Tuning a minibinder against a Corynebacterium lipoprotein

The target, all or part of an LppP/LprE family lipoprotein from Corynebacterium: MAGTVDATAEAADVCMTNADDPAIVEGNAALNRDHSTAHGDWTYTGDSNFNHCSDLTYAVATQGGQGNGAPLTVLMLFHQGQYVGIDSNHPQHAERVTANPDGSITVVYRDVEAQNIAGAPNADAHEYTSEVTYFWDGEKVDHHGRIPNLSYPEF

The starting design, an 87-residue minibinder: GPSILARMSPEEKARLKELLESPDNAEEAIQFMKDYAQRAINDTENVSAAERAAAQRFLNQVKLFEERLNPEVFESAREWFVAFLDQ

Structure prediction before any mutation:
Amino acid sequence: MAGTVDATAEAADVCMTNADDPAIVEGNAALNRDHSTAHGDWTYTGDSNFNHCSDLTYAVATQGGQGNGAPLTVLMLFHQGQYVGIDSNHPQHAERVTANPDGSITVVYRDVEAQNIAGAPNADAHEYTSEVTYFWDGEKVDHHGRIPNLSYPEF
Amino acid sequence: GPSILARMSPEEKARLKELLESPDNAEEAIQFMKDYAQRAINDTENVSAAERAAAQRFLNQVKLFEERLNPEVFESAREWFVAFLDQ
């Protein structure tokens, strides 16, 4: 008789945070299929709170950055372990990603549009941010706050 | 810091705010901002080098709005432009 896997232990294991979960690799493949650019593929950084149970989790991927400063970022988003899309299909730099106790995710973006409208030099770039909180509304990912940088080309 | 928009006269601010109230005026609002920035860039007598550089960054961003103008970009730009002008 083949051994019986403990269903309770298996369920608890899939609910634990696992930043190396294979589902993230599948999400990264989907990200590159749906949002590939002429400048290269998106590469998962290892920054994730992924699990199979939470309504919303994230995994960060980056692109670019050589010779031009900080790399562009995207957050892969998952509902109960299933990839459901990304935070923004405009070029963003996420300075900070925070998973909140209520299951939402807060991102502090560099706001390049605000910096440029103010006429501020790059030495002051850190002063121009926009804070956006993503959450699962019961049907889809939604957000509070203004997603910046929409004047730059979509990918 | 030296916001180039802070140098606008009350009349210029009111006109830009009026134009930004409707997407029908988007092309005119963009041209108004480009002309304003270009005047500041060209005024080496009354506008400092730092302020002219700020005007150039502003102009470059306005050109991006012009190139990518659509309802989503307009609405995003309008709301915070209007808020910024009210400071």

The site centred on a target helix running from Val112 to Ala118, with hydrophobic Ile117 exposed. Beside it lay the Gly119 to Pro121 loop and another loop carrying Arg146 and Leu150 to Pro153. The binder covered this surface with its third and fourth helices.

All structures and outcomes here were computed, and none was measured. Each mutant was built on and compared with the working design, the best sequence up to that point.

With L64D in place, predicted binding fell sharply. Leu64, on the binder's third helix, had rested against the target's Tyr152, and the mutant had no reliable placement. A short, charged aspartate was probably a poor cover for an aromatic ring.

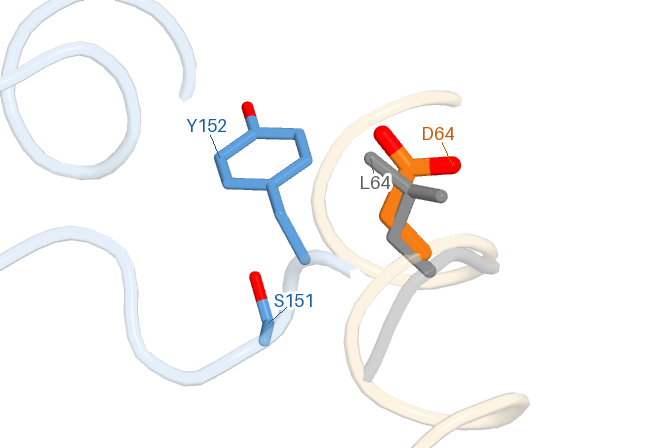
L64D overlaid on the earlier pose, with the old side chain gray, the new one orange, and target Ser151 and Tyr152 blue. Here and below, any dashes link polar atoms that lie close in one sampled model; the description keeps to bonds found in a majority of the models.

Under R57F, modelled affinity went far down. Arg57, also on the third helix, had lain along the target's Gly119 to Pro121 loop, hydrogen bonding to the backbone of Gly119 and Ala120. Phenylalanine's ring cannot make those bonds, which may be why no convincing complex emerged.

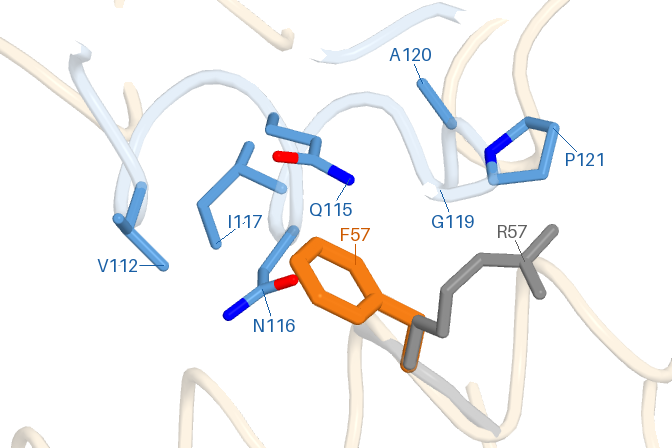
R57F overlaid on the earlier pose, near target Gly119, Ala120 and Pro121.

The Q61A mutant was predicted to underperform the working design badly. From the third helix, Gln61 had touched the target's Glu113 and Ile117 and hydrogen bonded to Asn116, Ser151 and Tyr152. The binding mode became uncertain, plausibly because alanine could not bridge the target's helix and loop.

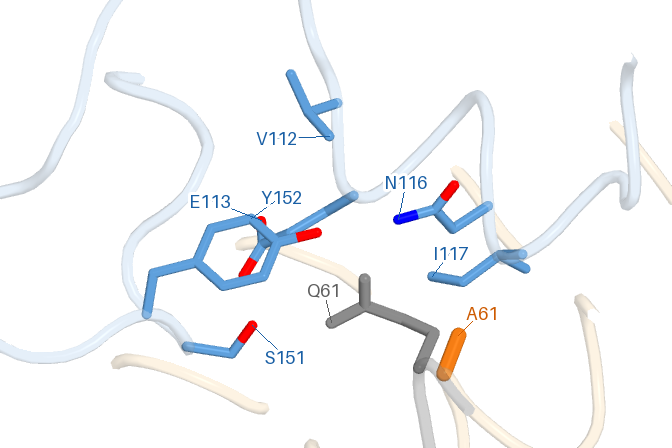
Q61A among target Glu113, Asn116, Ile117, Ser151 and Tyr152.

With F81V in place, predicted binding rose greatly, and this became the working design. Both side chains met the target's Ile117 from the fourth helix. Elsewhere, the binder's Ser3 gained contact with target Ala118, its Ile4 formed a backbone hydrogen bond to that same alanine, and its Glu79 settled against target Arg146. The compact valine may have let the surfaces fit more closely.

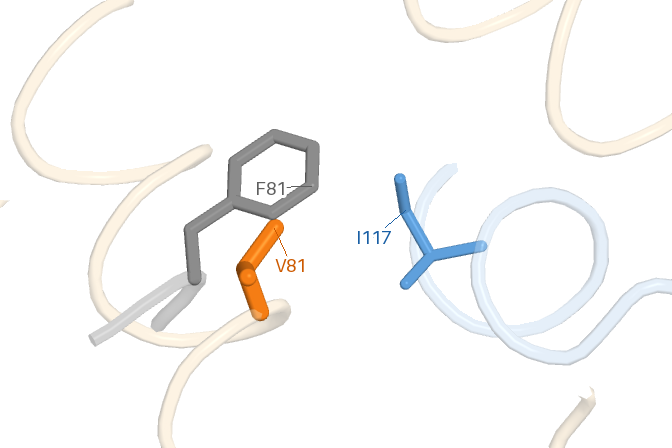
F81V beside target Ile117.

Under E79W, expected affinity dropped steeply. Glu79, on the binder's fourth helix, had formed a salt bridge with the target's Arg146, while the tryptophan mutant could not be placed with confidence. Lost charge, added bulk or both could have been responsible.

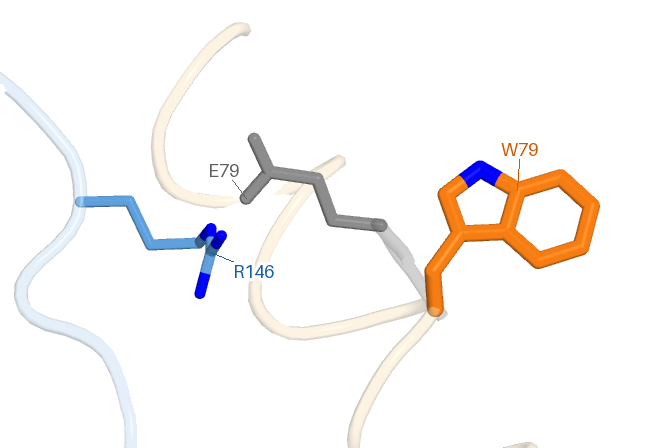
E79W beside target Arg146.

R57E trailed the working design by a wide margin in the predictions, with no dependable pose. Glutamate, like phenylalanine, lacks arginine's hydrogen bond donors, which suggested that the target backbone at Gly119 and Ala120 preferred a long side chain able to supply them.

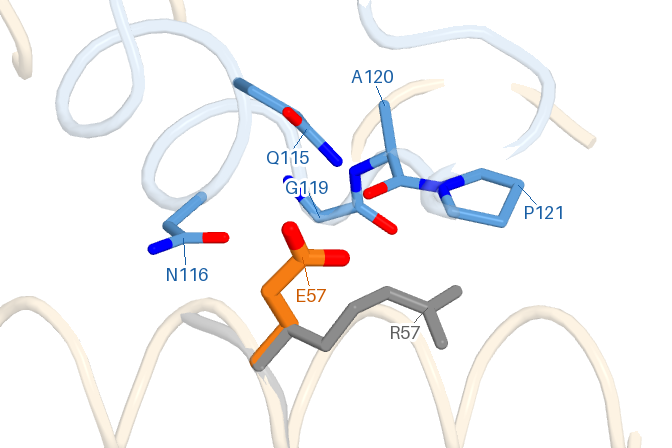
R57E overlaid on the earlier pose, near target Gly119, Ala120 and Pro121.

With S3M in place, computed binding fell heavily. Ser3, in the binder's N-terminal loop, had sat against the target's Ala118, and the mutant's docking was unresolved. There may have been too little room for methionine.

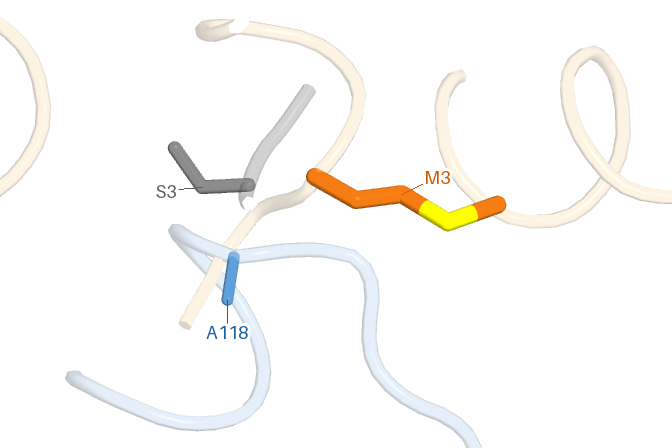
S3M overlaid on the earlier pose, beside target Ala118.

Under F58N, predicted affinity held roughly steady, and the mutation was not kept. Phe58, on the third helix, had leaned on the target's Ile117 and shared a backbone hydrogen bond with Asn116. Asparagine instead hydrogen bonded to the backbone of both. The binder's N-terminus gained contacts while its Arg57 lost part of its hold on the target loop, so the changes perhaps cancelled.

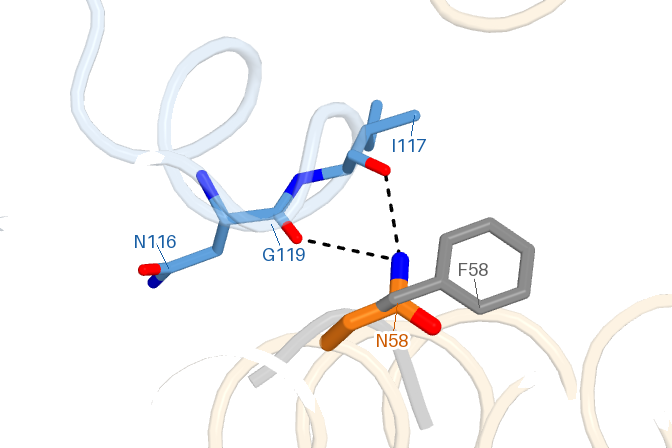
F58N near target Asn116, Ile117 and Gly119.

F65N was modelled as far weaker than the working design. The third helix's Phe65 had covered the target's Glu113, Ile117 and Ser151, and asparagine left no clear binding mode. A small polar group probably could not replace that broad hydrophobic face.

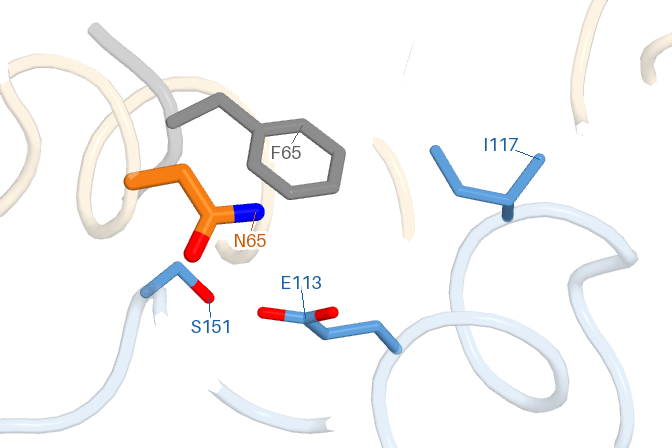
F65N overlaid on the earlier pose, near target Glu113, Ile117 and Ser151.

With L64R in place, predicted binding fell a long way. Whereas leucine had touched the target's Tyr152, the binder now took a different pose, with Arg64 forming a salt bridge to target Asp55. That charge pair apparently did not make up for leaving the earlier arrangement.

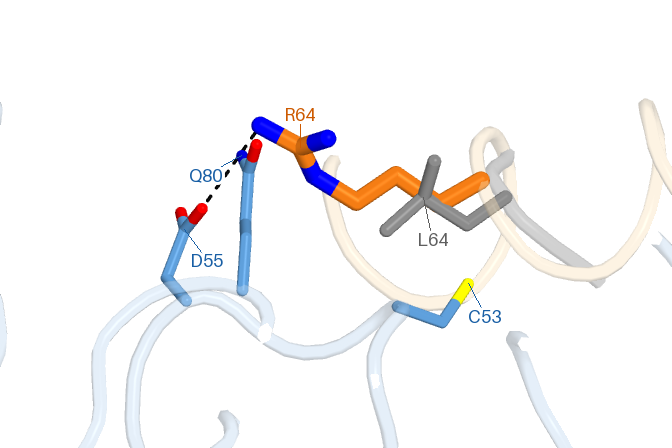
L64R with the earlier binder overlaid on the mutant's pose, near target Cys53, Asp55 and Gln80.

Under L64S, computed affinity went down sharply, and the binder's placement was uncertain. Serine is uncharged, so the likely problem shared by the mutants at this position was the loss of leucine's nonpolar surface against the target's Tyr152.

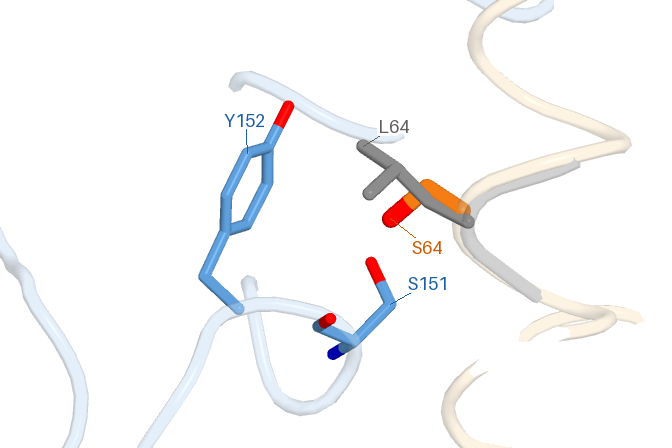
L64S overlaid on the earlier pose, near target Ser151 and Tyr152.

A77M far outperformed the working design in the predictions and was carried forward alongside F81V. Neither alanine nor methionine at this fourth-helix position touched the target consistently, so the contacts did not explain the gain. Better packing within the binder was one possibility.

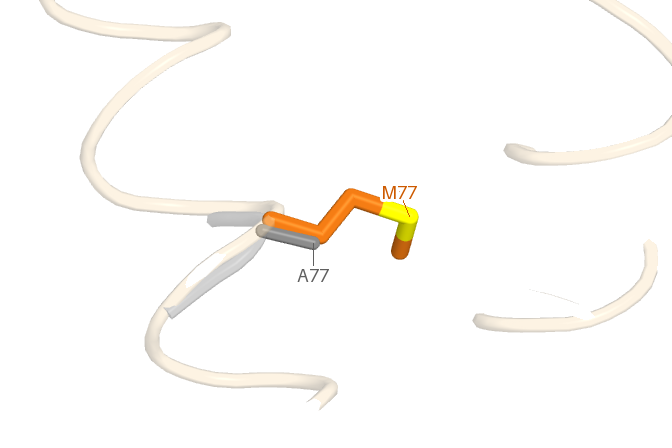
A77M, with no target residue close enough to draw.

With L64K in place, modelled binding dropped steeply. Leu64 had by now been touching both Ser151 and Tyr152 on the target, and lysine gave no trustworthy pose. Its hydrocarbon stem, tipped with a charge, seemed no substitute for a fully nonpolar side chain.

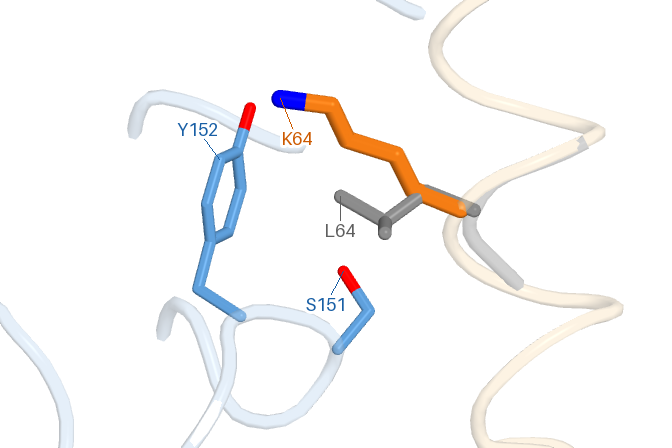
L64K overlaid on the earlier pose, near target Ser151 and Tyr152.

Under E79Q, predicted affinity went far down, and the complex was poorly defined. Glutamine is about the size of glutamate but cannot form its salt bridge with the target's Arg146. This pointed to negative charge as the important feature of the binder's Glu79.

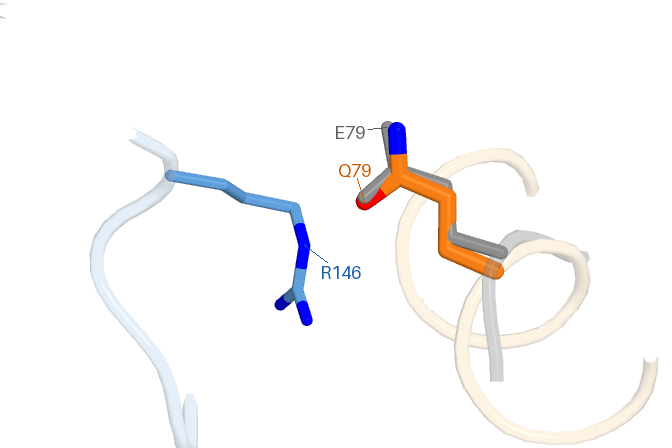
E79Q overlaid on the earlier pose, beside target Arg146.

V81L was predicted to fall far short of the working design. Leucine still reached the target's Ile117, though the binder's Leu64 lost touch with target Ser151. Since leucine and phenylalanine both fared much worse than valine, the position appeared to suit a smaller, beta-branched side chain.

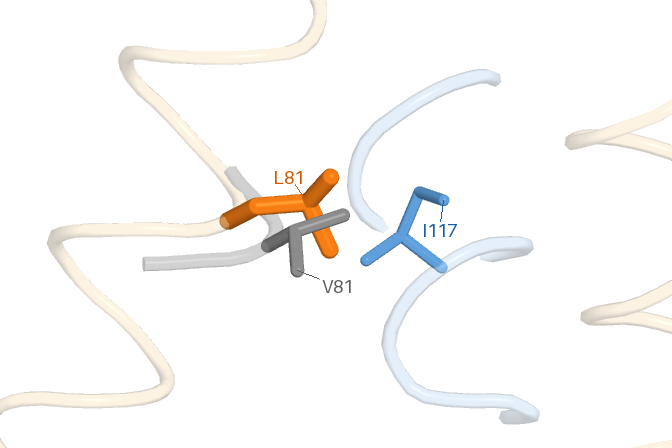
V81L beside target Ile117.

With V73M in place, expected binding fell heavily. Both residues met the target's Leu150 and Ser151 from the fourth helix, but the binder's Arg57, Leu64 and Arg68 lost their packing against target Ala120, Ser151 and Pro153, respectively. The longer methionine may have nudged the third helix away.

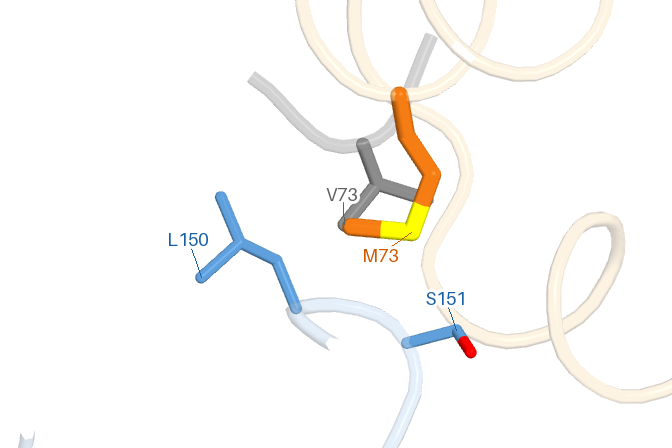
V73M near target Leu150 and Ser151.

Under W80I, predicted affinity went up, and the mutation was kept. Trp80, on the fourth helix, had hydrogen bonded to the target's Asp111 and touched Ala114. Isoleucine gave up that bond but nestled among target Glu113, Ala114, Ile117 and Arg146. A snugger fit seemed to outweigh both the missing bond and a lost contact between binder Leu64 and target Ser151.

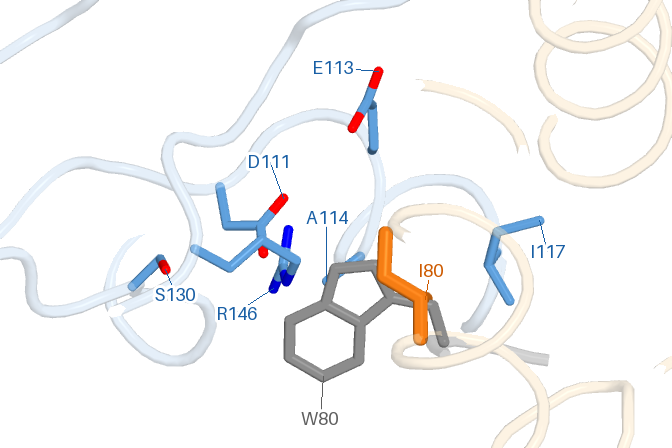
W80I among target Asp111, Glu113, Ala114, Ile117 and Arg146.

The best design overall combined A77M, W80I and F81V, and was predicted to bind far better than the start, with a confidently modelled interface: GPSILARMSPEEKARLKELLESPDNAEEAIQFMKDYAQRAINDTENVSAAERAAAQRFLNQVKLFEERLNPEVFESMREIVVAFLDQ

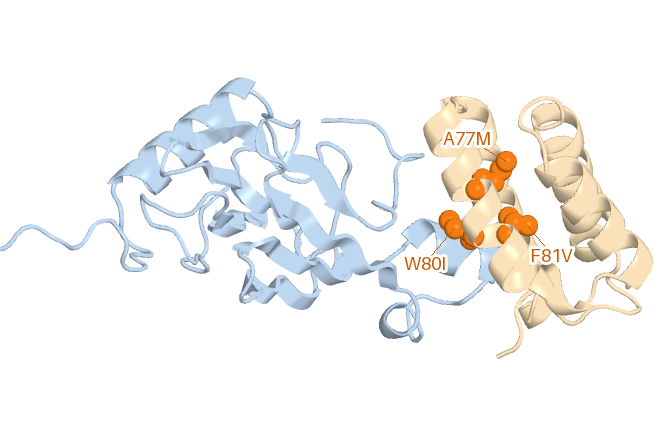
The final complex, with the target pale blue, the binder pale orange, and the side chains changed by A77M, W80I and F81V as orange spheres.

For this target, the predictions favored a close hydrophobic fit around its Ile117, supplied by the binder's Phe65, Ile80, Val81 and the untested Phe84. Compact, beta-branched residues did best at binder positions 73, 80 and 81, while position 64 preferred nonpolar leucine against target Tyr152. Methionine was favored over alanine at binder position 77 without lasting target contact, and position 58 accepted either phenylalanine or asparagine.

Around that core, the predictions favored polar anchors on the binder: Arg57 donating hydrogen bonds to the target backbone at Gly119 and Ala120, Gln61 linking target Asn116 and Ser151, and a negatively charged Glu79 facing target Arg146. They argued against removing those anchors, putting polar or charged residues at binder position 64, swapping the ring at 65 for a small polar group, or adding bulk at 3, 73 or 81.